The target was the pyridoxamine 5'-phosphate oxidase-like domain-containing protein from Bacteroides reticulotermitis.

Target sequence: MDSKKIFEKVMKESTQIALASLSTSDEVMKPNVRLMCFYYDFTTKKIYFCTFQNSPKMAEFEKNERVAFTTCPIEEHLAVRVEDAIIQRSSKSAMEVLEEISKKISMFDDIKSGDISNIIPYEISFDKIHLHAEHNYVVDLENS

Starting binder: SPMEKLIAELREEIKEFKPEFLDHDFDEEQVESQVSAVAKSAAKLDTPEKQRRRARFGAYFIALMN

Co-folded model of the target and the binder:
């Protein structure tokens, strides 16, 4: 299976990323990391997720757009790692993002059925990924 | 009511997944509709054990979004 097909399998099947960001408080910069439920759009080549408004992670993203992440592994070992990515508020609607996530995580059927007016969608863009598989690959999505 | 008990359990489970909420106000109003939706879904399950398991799973995902 070529690296592009493995990448696509991981992004389709994995349900969560460990998303790293920079937290800045009182002149102290610290790394922070948390799991986020996500989906990947093969047309836009971005990751999407949602958060409730006024969450502390939103302040982190607004202060420093540079993030990094790894997908949680599938089949025990297959994962995508991105060392340099840009996060911003998404132009997609919250419902659009929640609907795509619900295709992978059925609990999001319940979540999207409530009031979503305070749910904010985010997107993550990146050009280069490290694919962990039987071999380690570096894939440049801009030229693939 | 049984629904109100399940909602209360959901709120406590969210705080368990996000311990920082125990030291600061957790805005329960912000997630109330999602908590209610999960509680309704869980209440349809046929045993209290299944209901609590669904509620805990829902609390986990709601906490991740905070």
């Amino acid at each position: 299976m070529d690296s592009k097909k493995i990448f696509e399998k991981v992004m389709k099947e994995s349900t969560q990323i460990a998303l790293a960001s920079l937290s800045t408080s009182d002149e102290v910069m610290k790394p922070n990391v948390r799991l986020m439920c996500f989906y990947y759009d093969f047309t836009t080549k971005k990751i999407y997720f949602c958060t409730f408004q006024n969450s502390p992670k939103m302040a982190e993203f607004e202060k420093n757009e540079r993030v990094a992440f790894t997908t949680c592994p599938i089949e025990e070992h297959l994962a995508v790692r991105v060392e340099d990515a840009i996060i911003q508020r998404s132009s997609k609607s919250a419902m659009e993002v929640l609907e795509e996530i619900s295709k992978k995580i059925s609990m999001f059927d319940d979540i999207k059925s409530g009031d979503i007016s305070n749910i904010i969608p985010y997107e993550i863009s990146f050009d280069k990924i490290h694919l962990h598989a039987e071999h380690n690959y570096v894939v440049d999505l801009e030229n693939s | 009511s049984p629904m109100e008990k399940l909602i209360a359990e959901l709120r406590e489970e969210i705080k368990e997944f996000k311990p920082e909420f125990l030291d600061h106000d957790f805005d329960e109003e912000q997630v109330e509709s999602q908590v209610s939706a999960v509680a309704k879904s869980a209440a349809k399950l046929d045993t209290p054990e299944k209901q609590r398991r669904r509620a805990r799973f829902g609390a986990y995902f709601i906490a991740l979004m905070n």

Nothing here was measured; every structure and outcome is a computed prediction.

## Candidate 1

Q30->G and Q34->Y replaced binder glutamines in helix 2 that lay against target F52 and hydrogen-bonded to the target's backbone. Together they sharply reduced predicted binding relative to the starting design, which remained the reference. No reliable pose emerged, perhaps because both side-chain anchors were gone.

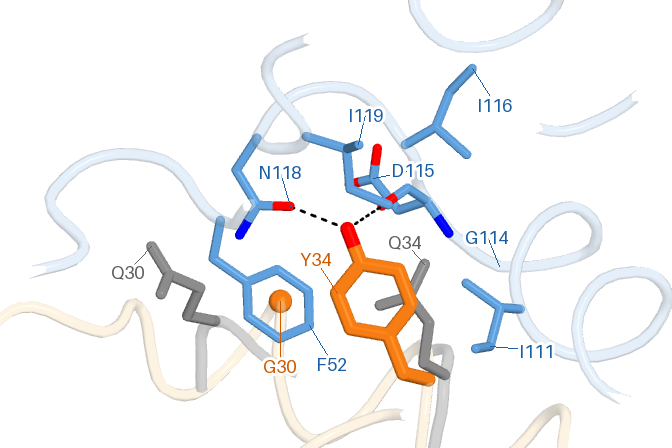
Q30->G and Q34->Y near target F52, I111 and N118, with old side chains gray, new ones orange and target residues blue. Here and below, any dashes link polar atoms that lie close in one sampled model; the description keeps to bonds found in a majority of the models.

## Candidate 2

L64->I altered a binder leucine in helix 3 that rested on target L35. With this mutation, the modelled interaction was disfavoured. Isoleucine touched target C37 instead; branching closer to the backbone, it may have been poorly shaped to reach L35.

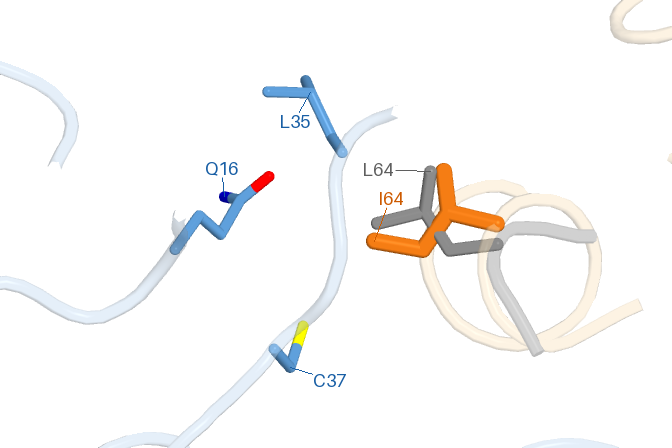
L64->I near target L35 and C37.

## Candidate 3

N66->A shortened the binder's last residue, which touched target F52 and hydrogen-bonded through its backbone to target K57. The verdict was improved predicted binding, making this the reference. Alanine left F52, but its backbone bonded to target S55 and K57, and the backbone of binder M65 also reached K57. A smaller side chain probably let the terminus settle closer.

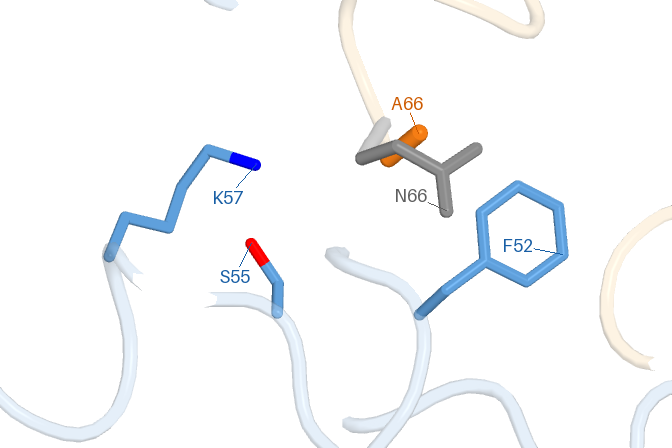
N66->A near target F52, S55 and K57.

## Candidate 4

Q34->V replaced the binder glutamine touching target F52, I111 and D115, while A66->E changed the terminus held by target S55 and K57. This was likely a far poorer binder than the reference. V34 retained only packing against I111, whereas E66 kept its backbone bonds. Losing the glutamine's hydrogen bonds was a plausible cause, though the added charge could have contributed.

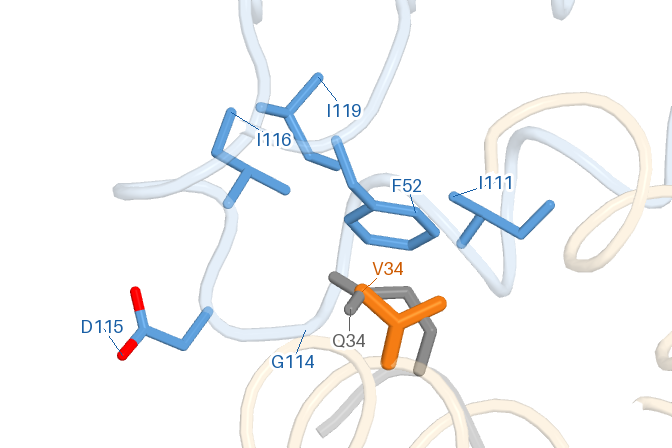
Q34->V near target F52, I111 and D115.

## Candidate 5

A37->G changed a binder alanine in helix 2 that grazed target D110 and S113, and A66->P changed the one bonded to target S55 and K57. The binder bearing both was predicted to underperform the reference badly. It could not be placed reliably. Glycine may have loosened the helix, or proline distorted the terminal backbone.

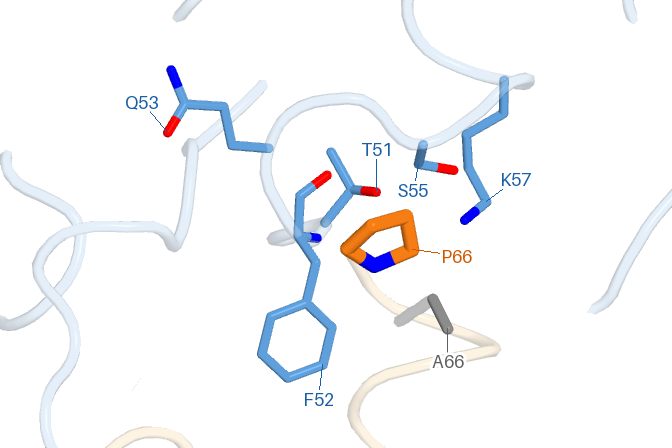
A66->P, laid onto the reference pose, near target S55 and K57.

## Candidate 6

K18->V removed a positive charge in binder helix 1 near target K57. In helix 3, R54->Y replaced an arginine that touched target M107 and formed a salt bridge with target D110, and F57->H replaced a ring that brushed M107. Predicted binding improved, and all three mutations entered the reference.

V18 made no lasting contact, Y54 kept M107 and hydrogen-bonded to D110, and H57 still only brushed M107. Relief of lysine-lysine repulsion may have helped, but no mutation could be credited individually.

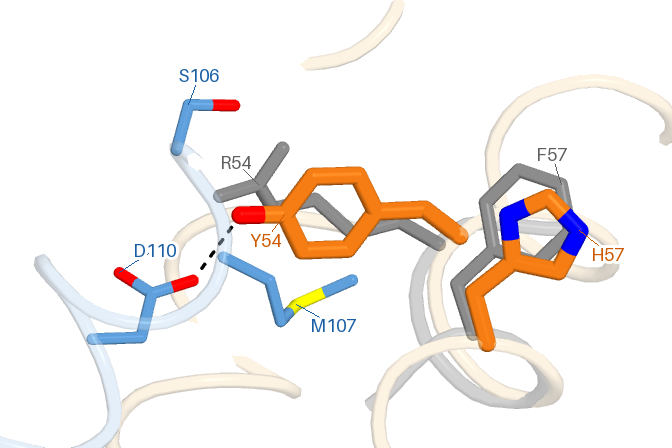
R54->Y and F57->H near target M107 and D110.

## Candidate 7

V31->M lengthened a binder side chain lying against target F52, and H57->G removed one that skimmed target M107. In this binder, the pair greatly reduced predicted binding. With no dependable pose, crowding at F52 and a glycine-weakened helix 3 remained conjectures.

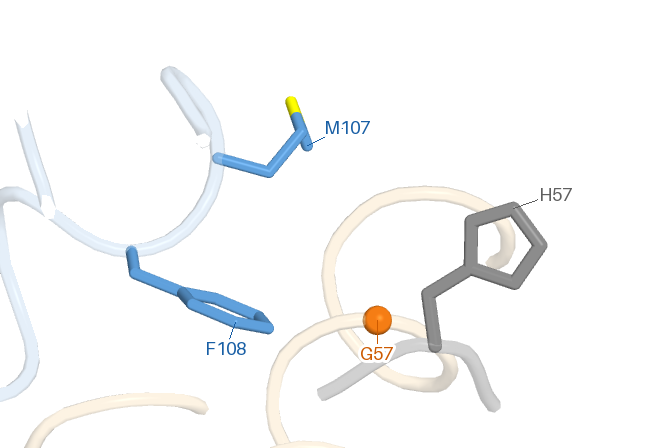
H57->G near target M107 and F108.

## Candidate 8

Y54->I and F61->L removed two binder rings: Y54 touched target M107 and D110, and F61 sat among target C37, I105, M107 and F108. Under these mutations, the computed interaction was strongly disfavoured. I54 kept M107 but lost the D110 hydrogen bond, while L61 lost C37 and I105 and picked up target I111. Either loss could have mattered.

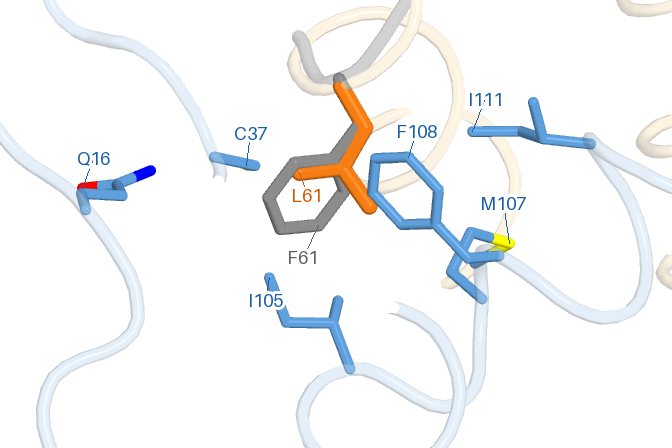
F61->L near target C37, I105, M107 and F108.

## Candidate 9

F61->Y added a hydroxyl to the binder ring in that same hydrophobic patch, and M65->L replaced a methionine contacting target C50, F52, F108, I111 and I119. The verdict was greatly reduced predicted binding. Y61 kept the ring's partners, while L65 lost F108 and I119. A hydroxyl in nonpolar surroundings or thinner packing could have been costly; this candidate could not distinguish them.

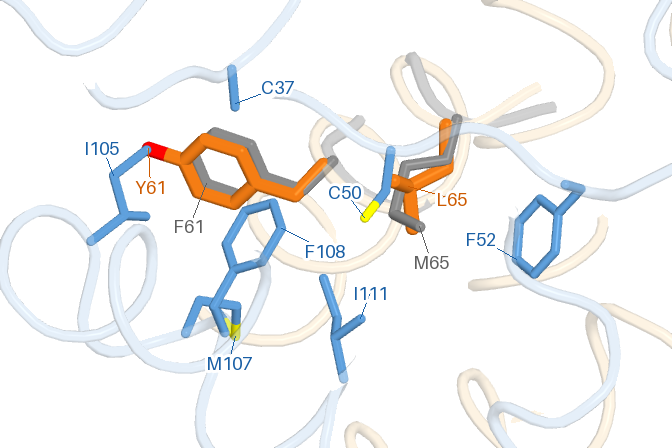
F61->Y and M65->L near target C37, F52 and F108.

## Candidate 10

V38->L, Y60->M and L64->K changed binder residues that respectively touched target M107, hydrogen-bonded to target Q16 and rested on target L35. The result was likely a much poorer binder than the reference. No trustworthy pose was available to explain why, although methionine lacks tyrosine's hydroxyl and a charged lysine would seem ill suited to L35.

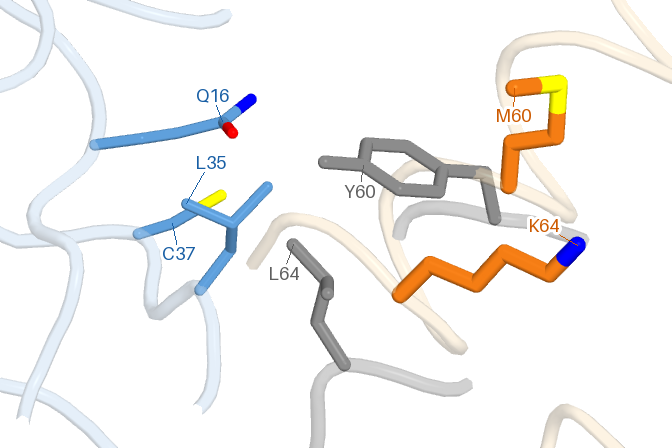
Y60->M and L64->K, laid onto the reference pose, near target Q16 and L35.

## Candidate 11

M65->L alone replaced the binder methionine nestled among target C50, F52, F108, I111 and I119. This binder was predicted to perform about like the reference, which stayed unchanged. Leucine packed only against F52 and F108, but preserved the backbone bonds to target T51 and F52. This tolerance suggested that candidate 9 suffered from F61->Y, alone or in combination with the leucine.

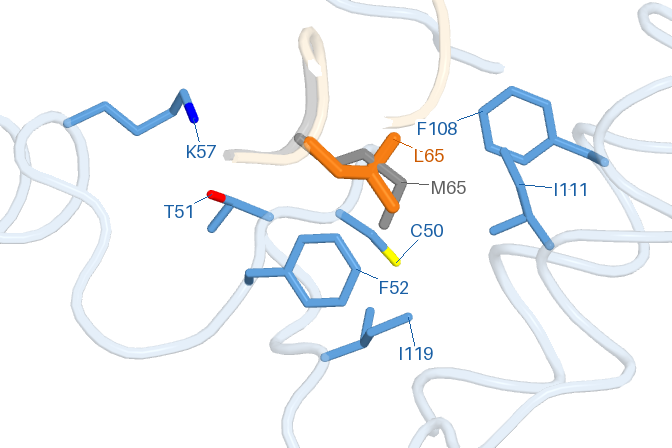
M65->L near target C50, F52 and F108.

## Candidate 12

Q34->R replaced the binder glutamine that touched target F52 and bonded to the backbone of target I111 and D115; Y60->D replaced the tyrosine bonded to target Q16. Predicted binding suffered severely. R34 kept those backbone bonds and added target S113 but left F52, and D60 had no stable partner. Binder V31 also left F52, so the extra hydrogen bond apparently could not offset the lost contacts.

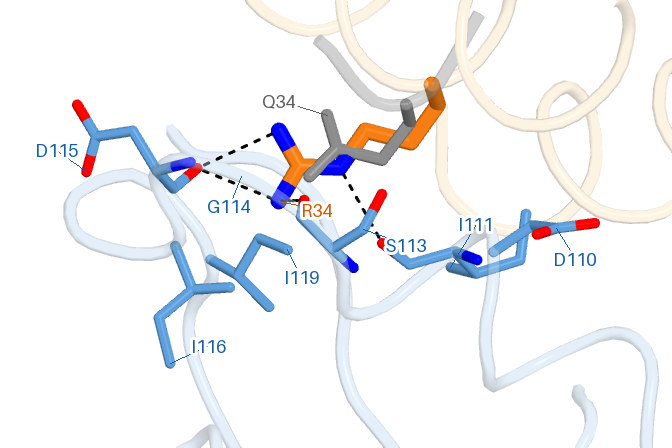
Q34->R near target I111, S113 and D115.

## Candidate 13

F61->W enlarged the binder ring seated among target C37, I105, M107 and F108. In this binder, the mutation reduced predicted binding. Tryptophan kept those partners and reached target Q16, but binder V38 lost M107. The bulkier ring may have disturbed neighbouring packing, so touching more of the target did not mean fitting it better.

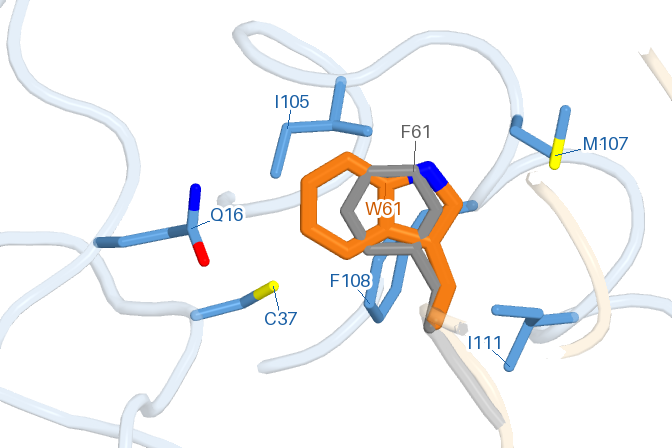
F61->W near target Q16, C37 and M107.

## Candidate 14

Q30->E altered a binder glutamine that touched target F52 and N118 and bonded to the backbone of target Q53; H57->E replaced the histidine grazing target M107. With both, the modelled interaction was favoured, and this became the reference.

E30 kept its partners and added hydrogen bonds to the backbone and side chain of target N54, which binder D27 also engaged. E57 packed against M107. A carboxylate, being a strong hydrogen-bond acceptor, plausibly suited the donors on the N54 loop, though neither mutation was tested alone.

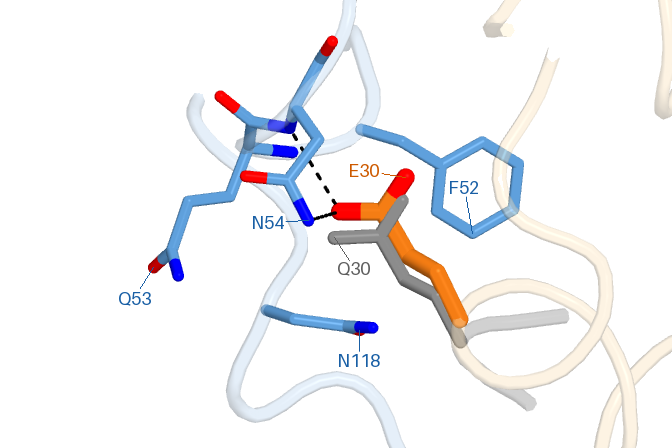
Q30->E near target F52, Q53, N54 and N118.

## Candidate 15

L64->I was applied to the new reference, whose leucine rested on target L35 and bonded through its backbone to target K57. The verdict was far weaker predicted binding. Isoleucine gave up both partners for target M36 and C37, and binder D27 lost target N54. As in candidate 2, side-chain shape seemed to matter beyond hydrophobicity.

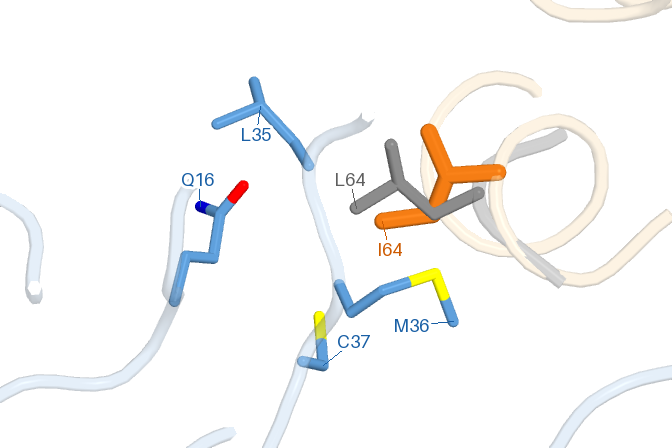
L64->I near target L35, M36 and C37.

## Candidate 16

E9->Y changed a residue in binder helix 1 with no persistent target contact, while L64->I again replaced the leucine on target L35. This was likely a poorer binder than the reference. Y9 found no partner, and I64 kept the backbone bond to target K57 but traded L35 for target M36. Every I64 variant had lost L35, making that the most consistent explanation.

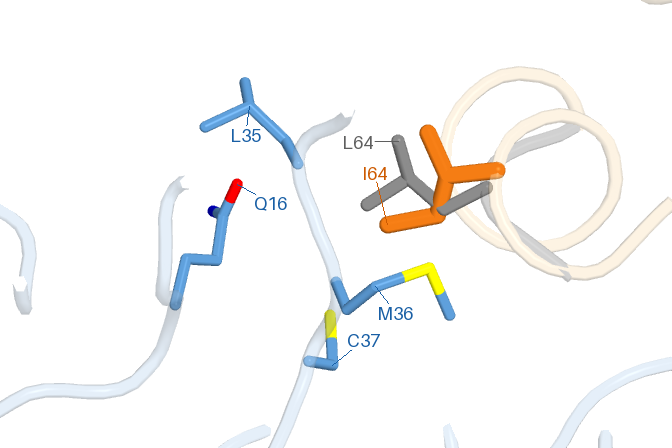
L64->I near target L35 and M36.

## The best design

Candidate 14 was best overall, with predicted binding far better than the starting design's. It carried K18->V, Q30->E, R54->Y, F57->E (by way of histidine) and N66->A.

Final binder: SPMEKLIAELREEIKEFVPEFLDHDFDEEEVESQVSAVAKSAAKLDTPEKQRRYAREGAYFIALMA

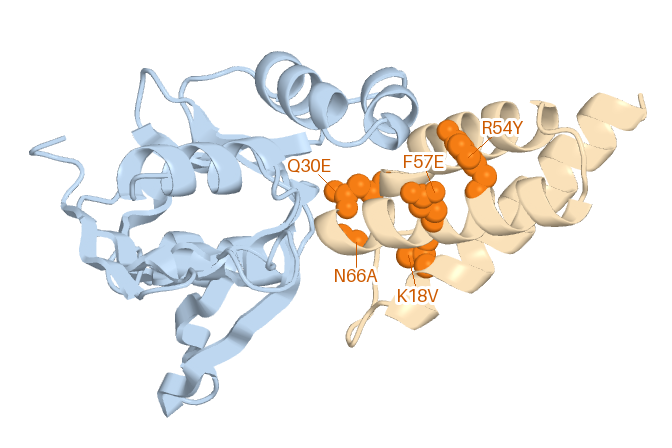
The final complex, with the target pale blue, the binder pale orange and side chains that differ from the start as orange spheres.

## What the target wanted

The predictions favoured a closely fitted hydrophobic face on binder helix 3. Phenylalanine at 61 suited target C37, I105, M107 and F108, and leucine at 64 suited target L35. Position 65 accepted methionine or leucine against target F52 and F108. On helix 2, the valines at 31 and 38 met target F52 and M107.

Around this core, they favoured hydrogen-bonding binder residues: glutamate at 30 for target Q53 and N54, glutamine at 34 for the backbone of target I111 and D115, and tyrosines at 54 and 60 for target D110 and Q16. Near target K57, they preferred a small alanine at binder 66 and possibly an uncharged residue at 18.

The clearest things to avoid in the binder were isoleucine at 64 and tryptophan at 61. The predictions also went against leucine or tyrosine at 61, glycine in the interface helices, and replacing Q34 or Y60. Like the polar preferences, those warnings came from combined mutations and were less certain.